# Reading a nanobody interface on a DUF2934 protein

The target is a DUF2934 domain-containing protein from the bacterial family Chromatiaceae, and the sequence used here may be just one domain of it. The binder is a nanobody of 118 residues.

Target: MTAETFTVTSPNAEERHSMIAVAAYFLAEQRGFLPGEAERDWELAEHQIECMLERLRQAGKPTEGLSATDIRNALRLLSD

Starting nanobody: EVQLQASGGGLVQPGGSLRLSCAASGIIFELVRMSWYRQAPGKQREVVATILGPSFTEYQDSVEGRFTISRDMAKNTVYLQMNSLKPEDTAVYFCNAVERARDWNSYWGQGTQVTVSS

Backbone model:
Amino acid sequence: MTAETFTVTSPNAEERHSMIAVAAYFLAEQRGFLPGEAERDWELAEHQIECMLERLRQAGKPTEGLSATDIRNALRLLSD
Amino acid sequence: EVQLQASGGGLVQPGGSLRLSCAASGIIFELVRMSWYRQAPGKQREVVATILGPSFTEYQDSVEGRFTISRDMAKNTVYLQMNSLKPEDTAVYFCNAVERARDWNSYWGQGTQVTVSS
Repeated sequence: MTAETFTVTSPNAEERHSMIAVAAYFLAEQRGFLPGEAERDWELAEHQIECMLERLRQAGKPTEGLSATDIRNALRLLSD
Repeated sequence: EVQLQASGGGLVQPGGSLRLSCAASGIIFELVRMSWYRQAPGKQREVVATILGPSFTEYQDSVEGRFTISRDMAKNTVYLQMNSLKPEDTAVYFCNAVERARDWNSYWGQGTQVTVSS
């Protein structure tokens, strides 16, 4: 029997940092690692990860166990 | 400046296992991506496994299920556990790290030879 009510856990600070770091790397990769953009990559990644997490929470989807592919996909959706 | 020291290579029989280690030292801010590459004789260097952050991993199709990349964040060390080794895994293995600081600069270690032969 599948339980409908379960606590949706938010990522802790280390998990969030890790997701942001991965996203920042992917953003830098997408732009070919142009010099002078590393801090902007990080700032955009912070925003994009927060948006991804909020979208998952609103949809009732897990915010844990995410893969690098999940992060890549989230970045593509938000850049559109 | 970051220096990488890879170790753990050797001669092993087909079906055997090896664990590679790559320790980073020097002035380290944050290593966001660490990877293992390999280069077999007469071939181009290719990425084998990548770890982003502490646990986001990606693998080359030919090694998925056999190789596992992991890292110790406190020691700034990345590992490659290689199981079910095949002769085609014979290569020099190199570690690579990409740091957040210094505009995503990347660093390479010296290679460690892995030879799979009976």

The site is mostly helical. It takes in one face of the target's helix from Glu14 to Ala28, a loop around Pro35, a helical stretch from Ala38 to Trp42, and a patch from Leu66 to Arg72. Numbering is sequential along each chain and follows no antibody scheme.

Nothing here was measured: every structure and outcome comes from a prediction model. Each trial mutates the nanobody's parent sequence, meaning the best design so far, and is compared with it.

## CDR3 and the target's loop and helix

Trial 1 changes Asp103 to Asn, and the variant is predicted to bind about as well as the parent sequence. Asn keeps the hydrogen bond to the backbone of the target's Gly36, though it loses contact with Pro35. An amide can make such a bond without a charge, which may explain the tie. Asp stays for now.

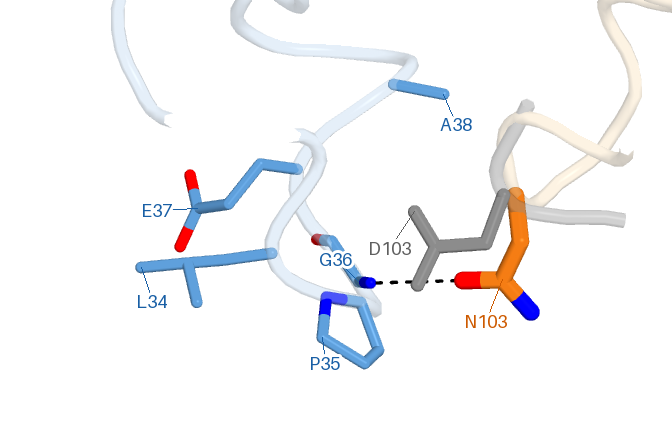
Asp103 to Asn beside the target's Pro35 and Gly36, with the old side chain gray, the new one orange and target residues blue. These views use one predicted model apiece and draw its polar contacts as dashes; a bond that most other predictions lack is treated as absent in the text.

Trial 2 tries Ala101 to Tyr, and modelled binding drops sharply. Ala101 has no steady contact with the target, and the variant cannot be placed reliably, so the contacts offer no explanation. The mutation is discarded.

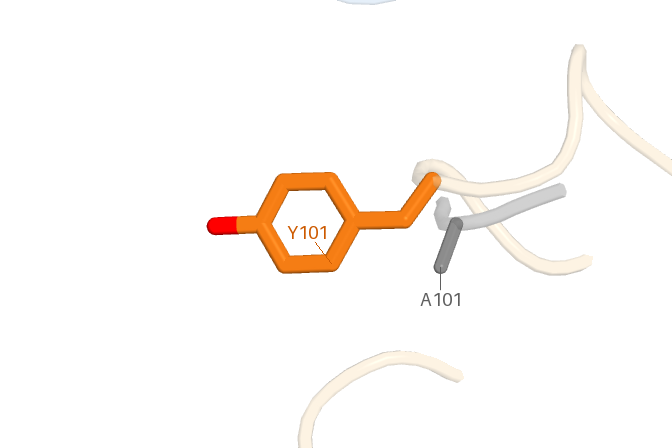
Ala101 to Tyr, with no target residue near enough to draw.

In trial 3, Val98 to Asp, affinity is estimated to be far below that of the parent sequence. Valine rests against the target's Tyr25, while the variant has no dependable binding arrangement. Burying a carboxylate against an aromatic ring is probably costly, and Val98 stays.

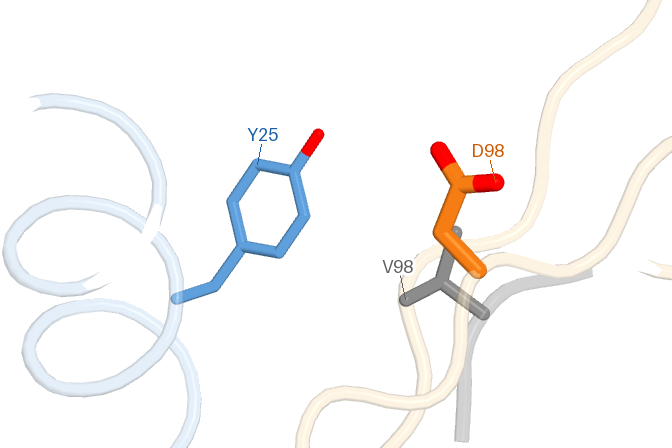
Val98 to Asp near the target's Tyr25, with the variant overlaid on the parent's pose.

## CDR2 and the helix face

Trial 4 changes Leu52 to Phe, giving a stronger predicted binder. Both side chains touch the target's Val22 and Tyr25, but the ring trades Phe26 for Ala68. Elsewhere, the nanobody's Pro54 gains contact with the target's Glu14, while its Arg33 loses a hydrogen bond to Tyr25. A broad, flat ring may fit this hydrophobic surface better than a branched chain. The variant becomes the parent sequence.

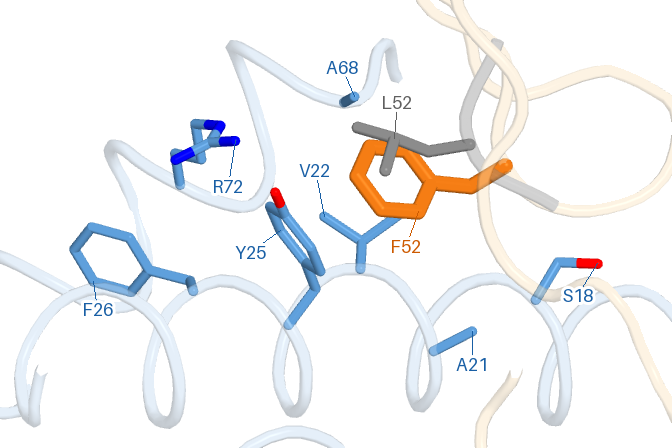
Leu52 to Phe among the target's Val22, Tyr25, Phe26 and Ala68.

With Thr57 to Met in trial 5, binding holds steady in the model. Threonine only grazes the target's Ser67 and Ala68, and methionine finds no lasting contact, so this side chain seems to contribute little. The parent sequence keeps Thr57.

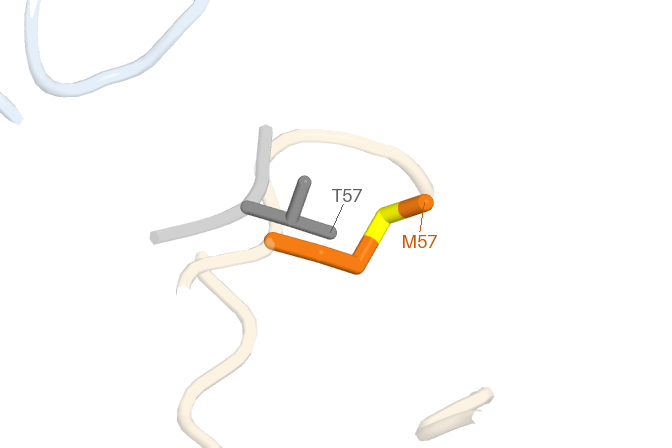
Thr57 to Met, with no target residue within drawing range.

## The CDR3 pocket

Trial 6 changes Trp104 to Phe, and estimated affinity is lower than the parent's. Tryptophan lies among the target's Ala24, Tyr25, Ala28, Phe33, Ala38 and Asp41, and hydrogen bonds to Asp41. Phenylalanine keeps only the alanines. It is smaller and lacks the indole NH, so it probably leaves both the space and the acid less satisfied. Trp104 stays.

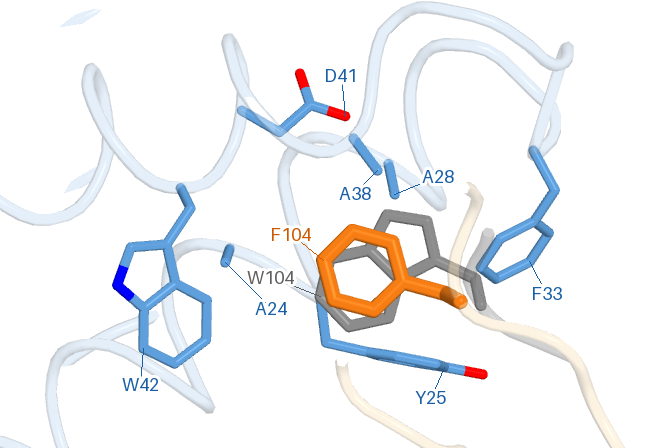
Trp104 to Phe among the target's Ala24, Tyr25, Ala28, Phe33, Ala38 and Asp41.

## CDR2, CDR1 and the polar edges

Trial 7 combines Phe52 to Leu, Gly53 to Pro and Phe56 to Leu, and the variant is predicted to be a weaker binder. Position 52 loses the target's Tyr25 and Ala68 while regaining Phe26, and Pro53 settles against Ser18. Position 56 leaves Ser18, Met19, Val22 and Ile71 for Ser67 and Ala68. Undoing the gain of trial 4 may contribute, but the effects cannot be separated. None is kept.

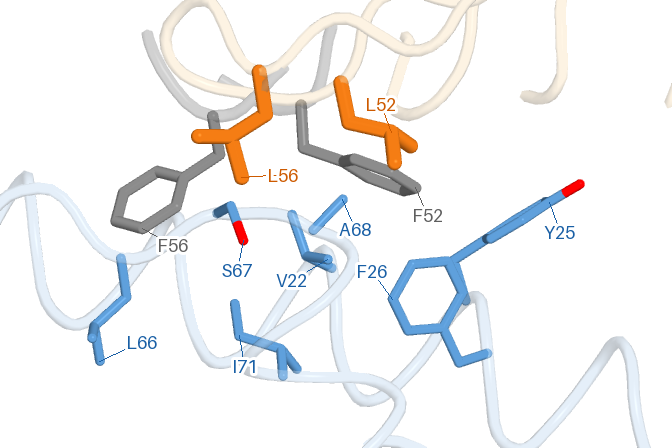
Phe56 to Leu and Phe52 to Leu near the target's Val22, Tyr25, Ala68 and Ile71.

Trial 8 tests Glu58 to Tyr, and predicted binding falls steeply. Glutamate touches the target's Ala68 and forms a salt bridge with Arg72. The model cannot settle on a position for the variant, plausibly because a bulky, neutral ring cannot replace that charge pair. Glu58 remains.

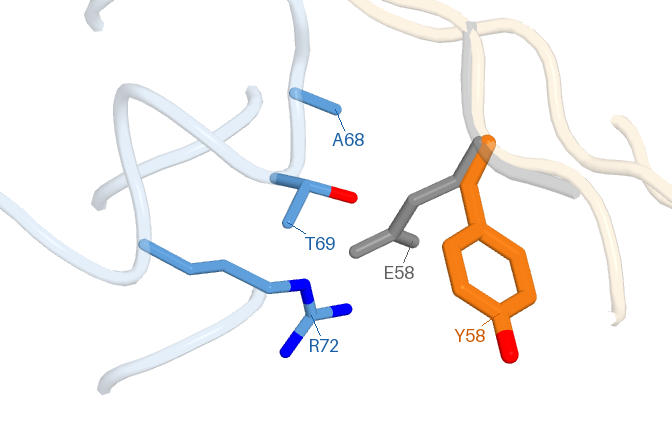
Glu58 to Tyr near the target's Ala68, Thr69 and Arg72, with the variant superimposed on the parent's pose.

For Glu30 to Leu, trial 9, computed affinity is below that of the parent sequence. Glutamate lies against the target's His17 and hydrogen bonds to it, whereas leucine makes no steady contact. The histidine appears to prefer a polar partner, and Glu30 is retained.

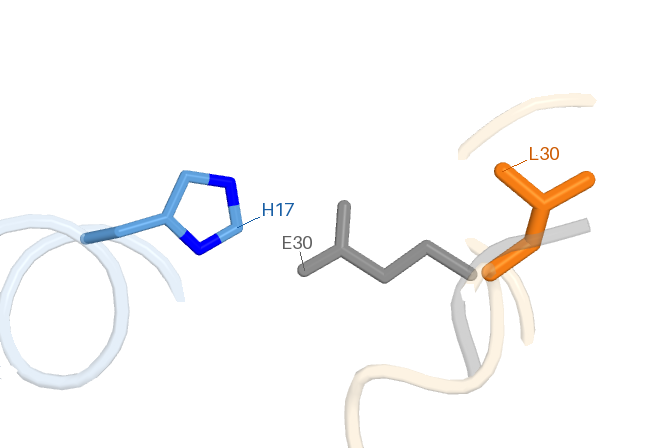
Glu30 to Leu beside the target's His17.

## Combinations across the loops

Trial 10 brings together Arg33 to Phe, Phe52 to Ile and Arg100 to Thr, making a much weaker predicted binder. In the parent sequence, Arg33 and Phe52 both touch the target's Tyr25, and Arg100 lies against its Trp42. Arginine often pairs well with aromatic rings, and both such pairings are removed here. The variant has no reliable placement and no single mutation can be blamed, so all are dropped.

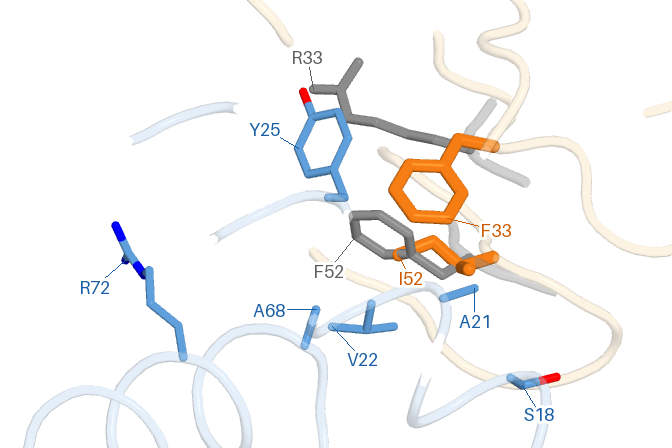
Phe52 to Ile and Arg33 to Phe near the target's Ala21, Val22 and Tyr25.

Trial 11 tries Glu30 to Ser, Phe52 to Leu and Asp103 to Asn, and binding drops heavily in the model. The resulting complex is too uncertain to read. Asn103 was harmless alone, so shortening the partner of the target's His17 and removing the ring at 52 are likelier causes, though neither is isolated. The parent sequence is unchanged.

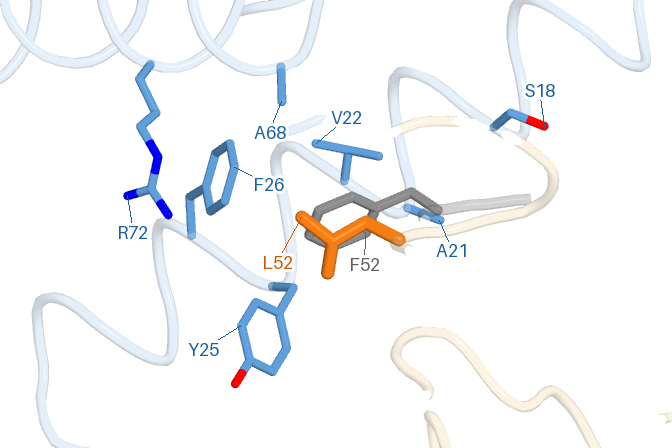
Phe52 to Leu near the target's Val22, Tyr25, Phe26 and Ala68.

Trial 12 combines Phe52 to Tyr, Phe56 to Leu and Asp103 to Asn, and affinity is estimated to be far higher than the parent's. Tyr52 keeps the target's Val22 and Tyr25 and swaps Ala68 for Ala21. Leu56 keeps Ser18, Met19 and Val22 and swaps Ile71 for Ala68. Both now hydrogen bond to Ser18 through their backbones, while Asn103 touches Pro35 without the bond to Gly36.

The nanobody's Pro54 also reaches the target's His17 and Ser18, and its Val32 reaches Trp42. This suggests that CDR2 sits more snugly on the helix, although no one mutation can take the credit. All three enter the parent sequence.

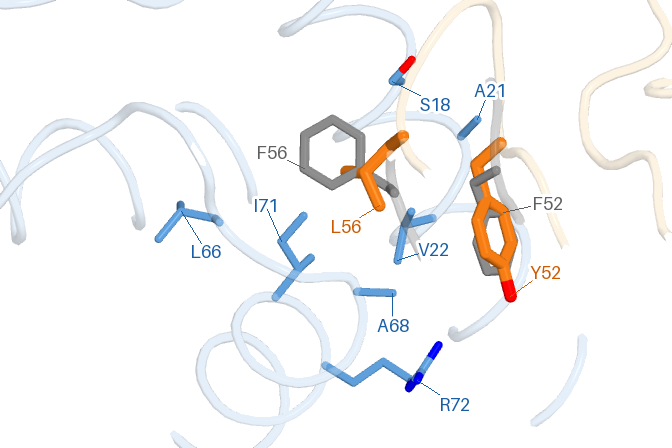
Phe56 to Leu and Phe52 to Tyr near the target's Ser18, Ala21, Val22 and Ala68.

## Position 52 and its neighbors

Trial 13 changes Tyr52 to Leu alone, and the variant is expected to bind far more weakly. Leucine touches the target's Val22, Tyr25 and Phe26, but loses Ala21 and the backbone bond to Ser18. The nanobody shifts, and its Pro54 leaves the target's Glu14 and His17. Tyr52 therefore matters in this background, perhaps by setting the position of the whole loop, and it stays.

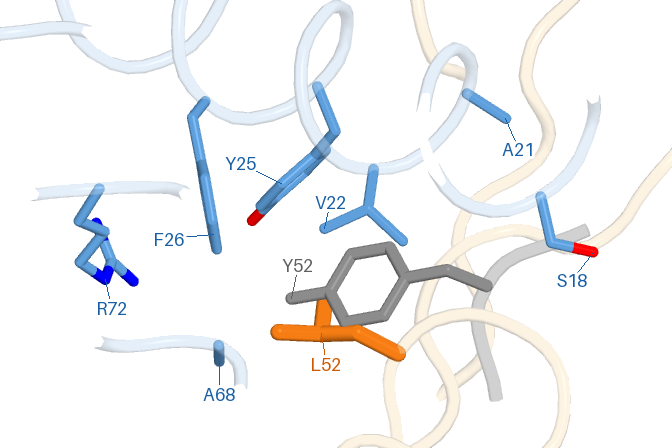
Tyr52 to Leu among the target's Ser18, Ala21, Val22, Tyr25 and Phe26.

With Tyr52 to Ile in trial 14, modelled binding plunges. No trustworthy arrangement emerges to compare with tyrosine's hold on the target's helix. The result fits the idea that this spot needs an aromatic ring as well as hydrophobicity. Isoleucine is discarded.

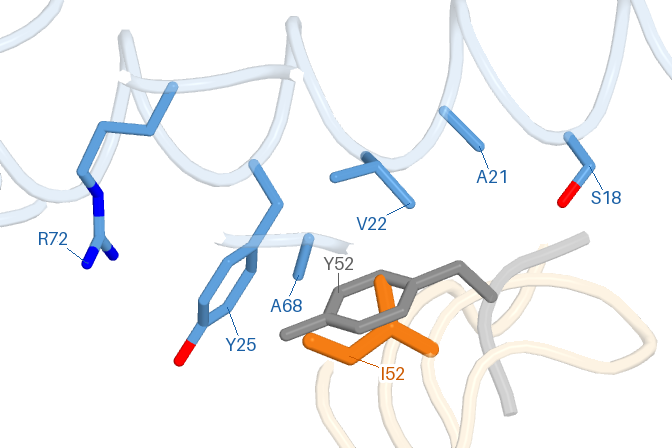
Tyr52 to Ile near the target's Ala21, Val22 and Tyr25.

Trial 15 makes Tyr52 to Phe, Leu56 to Val and Glu58 to Tyr, and estimated affinity is far below the parent's. Phe52 keeps tyrosine's contacts and adds the target's Ala68. Val56 loses Met19 and the backbone bond to Ser18, while picking up Ser67 and Ile71. Tyr58 gives up the Arg72 salt bridge and merely brushes Ala68 and Thr69. Trial 8 makes Tyr58 a likely contributor, so the value of the hydroxyl at 52 remains unknown. None is carried forward.

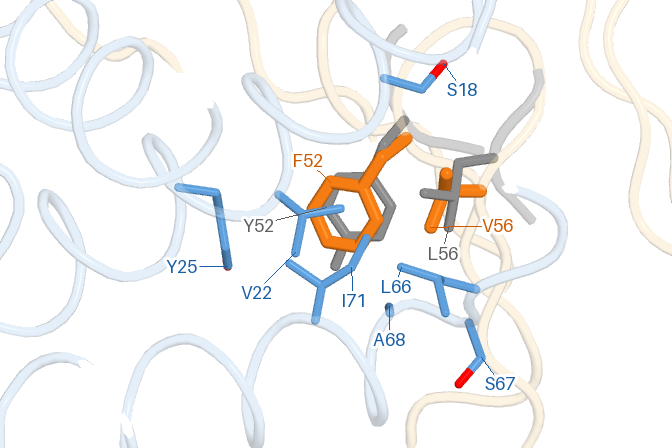
Leu56 to Val and Tyr52 to Phe near the target's Ser18, Val22, Tyr25 and Ile71.

## CDR1 and CDR3

Trial 16 changes Phe29 to Gly, and the variant is predicted to be a stronger binder. Neither residue steadily touches the target, so the effect is presumably indirect. The neighboring Glu30 regains close contact with the target's His17. In CDR3, Arg102 moves its backbone hydrogen bond from the target's Gly36 to Ala38, Asn103 trades Pro35 for a bond to Gly36, and Trp104 loses Tyr25. Glycine's flexibility may let the loops resettle, but the contacts do not establish a cause. Gly29 joins the parent sequence.

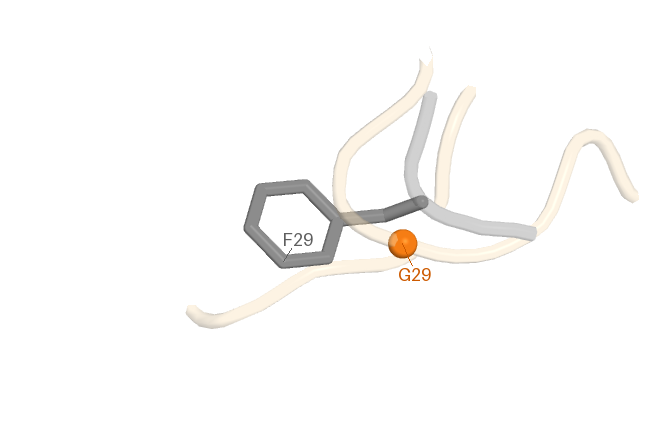
Phe29 to Gly, with no target residue close enough to show.

Trial 17 tries Trp104 to Phe in this background, and binding drops in the model. Phenylalanine keeps the target's Ala24, Ala28, Phe33 and Ala38 but loses Asp41 and its hydrogen bond, and the nanobody's Arg102 loses its bond to Ala38. Both tests of this mutation lose Asp41, which points to the indole NH as a likely reason. Trp104 stays.

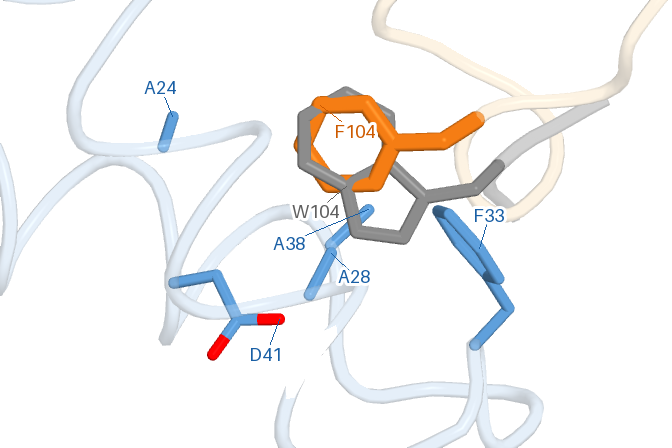
Trp104 to Phe among the target's Ala24, Ala28, Phe33, Ala38 and Asp41.

## What the target wants

The best design comes from trial 16 and carries Phe29 to Gly, Leu52 to Tyr, Phe56 to Leu and Asp103 to Asn. It is predicted to bind far better than the starting nanobody, with a confidently modelled interface.

Final nanobody: EVQLQASGGGLVQPGGSLRLSCAASGIIGELVRMSWYRQAPGKQREVVATIYGPSLTEYQDSVEGRFTISRDMAKNTVYLQMNSLKPEDTAVYFCNAVERARNWNSYWGQGTQVTVSS

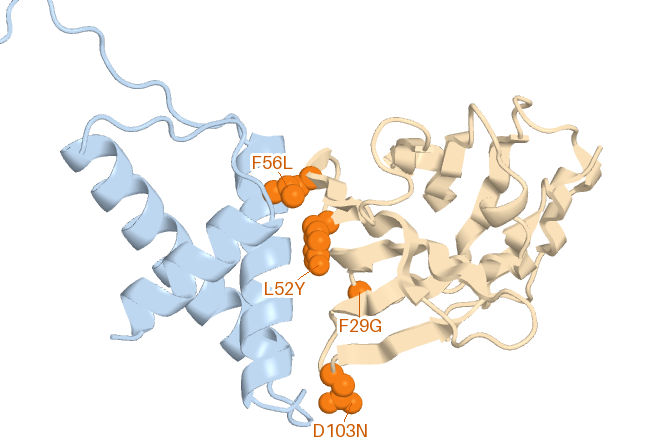
The final complex, with the target pale blue, the nanobody pale orange and the side chains that differ from the start as orange spheres.

The predictions favor an aromatic ring at nanobody position 52, against the target's Ala21, Val22 and Tyr25. The best version pairs Tyr52 with a hydrophobic Leu56, with the CDR2 backbone hydrogen bonded to the target's Ser18. In CDR3, they favor Trp104, which fills an alanine-lined pocket and bonds to the target's Asp41, and a nonpolar Val98 against its Tyr25.

At the edges, they favor glutamates at nanobody positions 30 and 58, facing the target's His17 and Arg72, and glycine over phenylalanine at 29. The nanobody's Arg33 and Arg100 lie against the target's Tyr25 and Trp42, though neither is tested alone. Position 57 tolerates Met, and 103 accepts Asp or Asn.

The changes to avoid, according to the model, are Leu or Ile at 52, Phe at 104, Asp at 98, Tyr at 101, and trading either edge glutamate for a hydrophobic or aromatic side chain.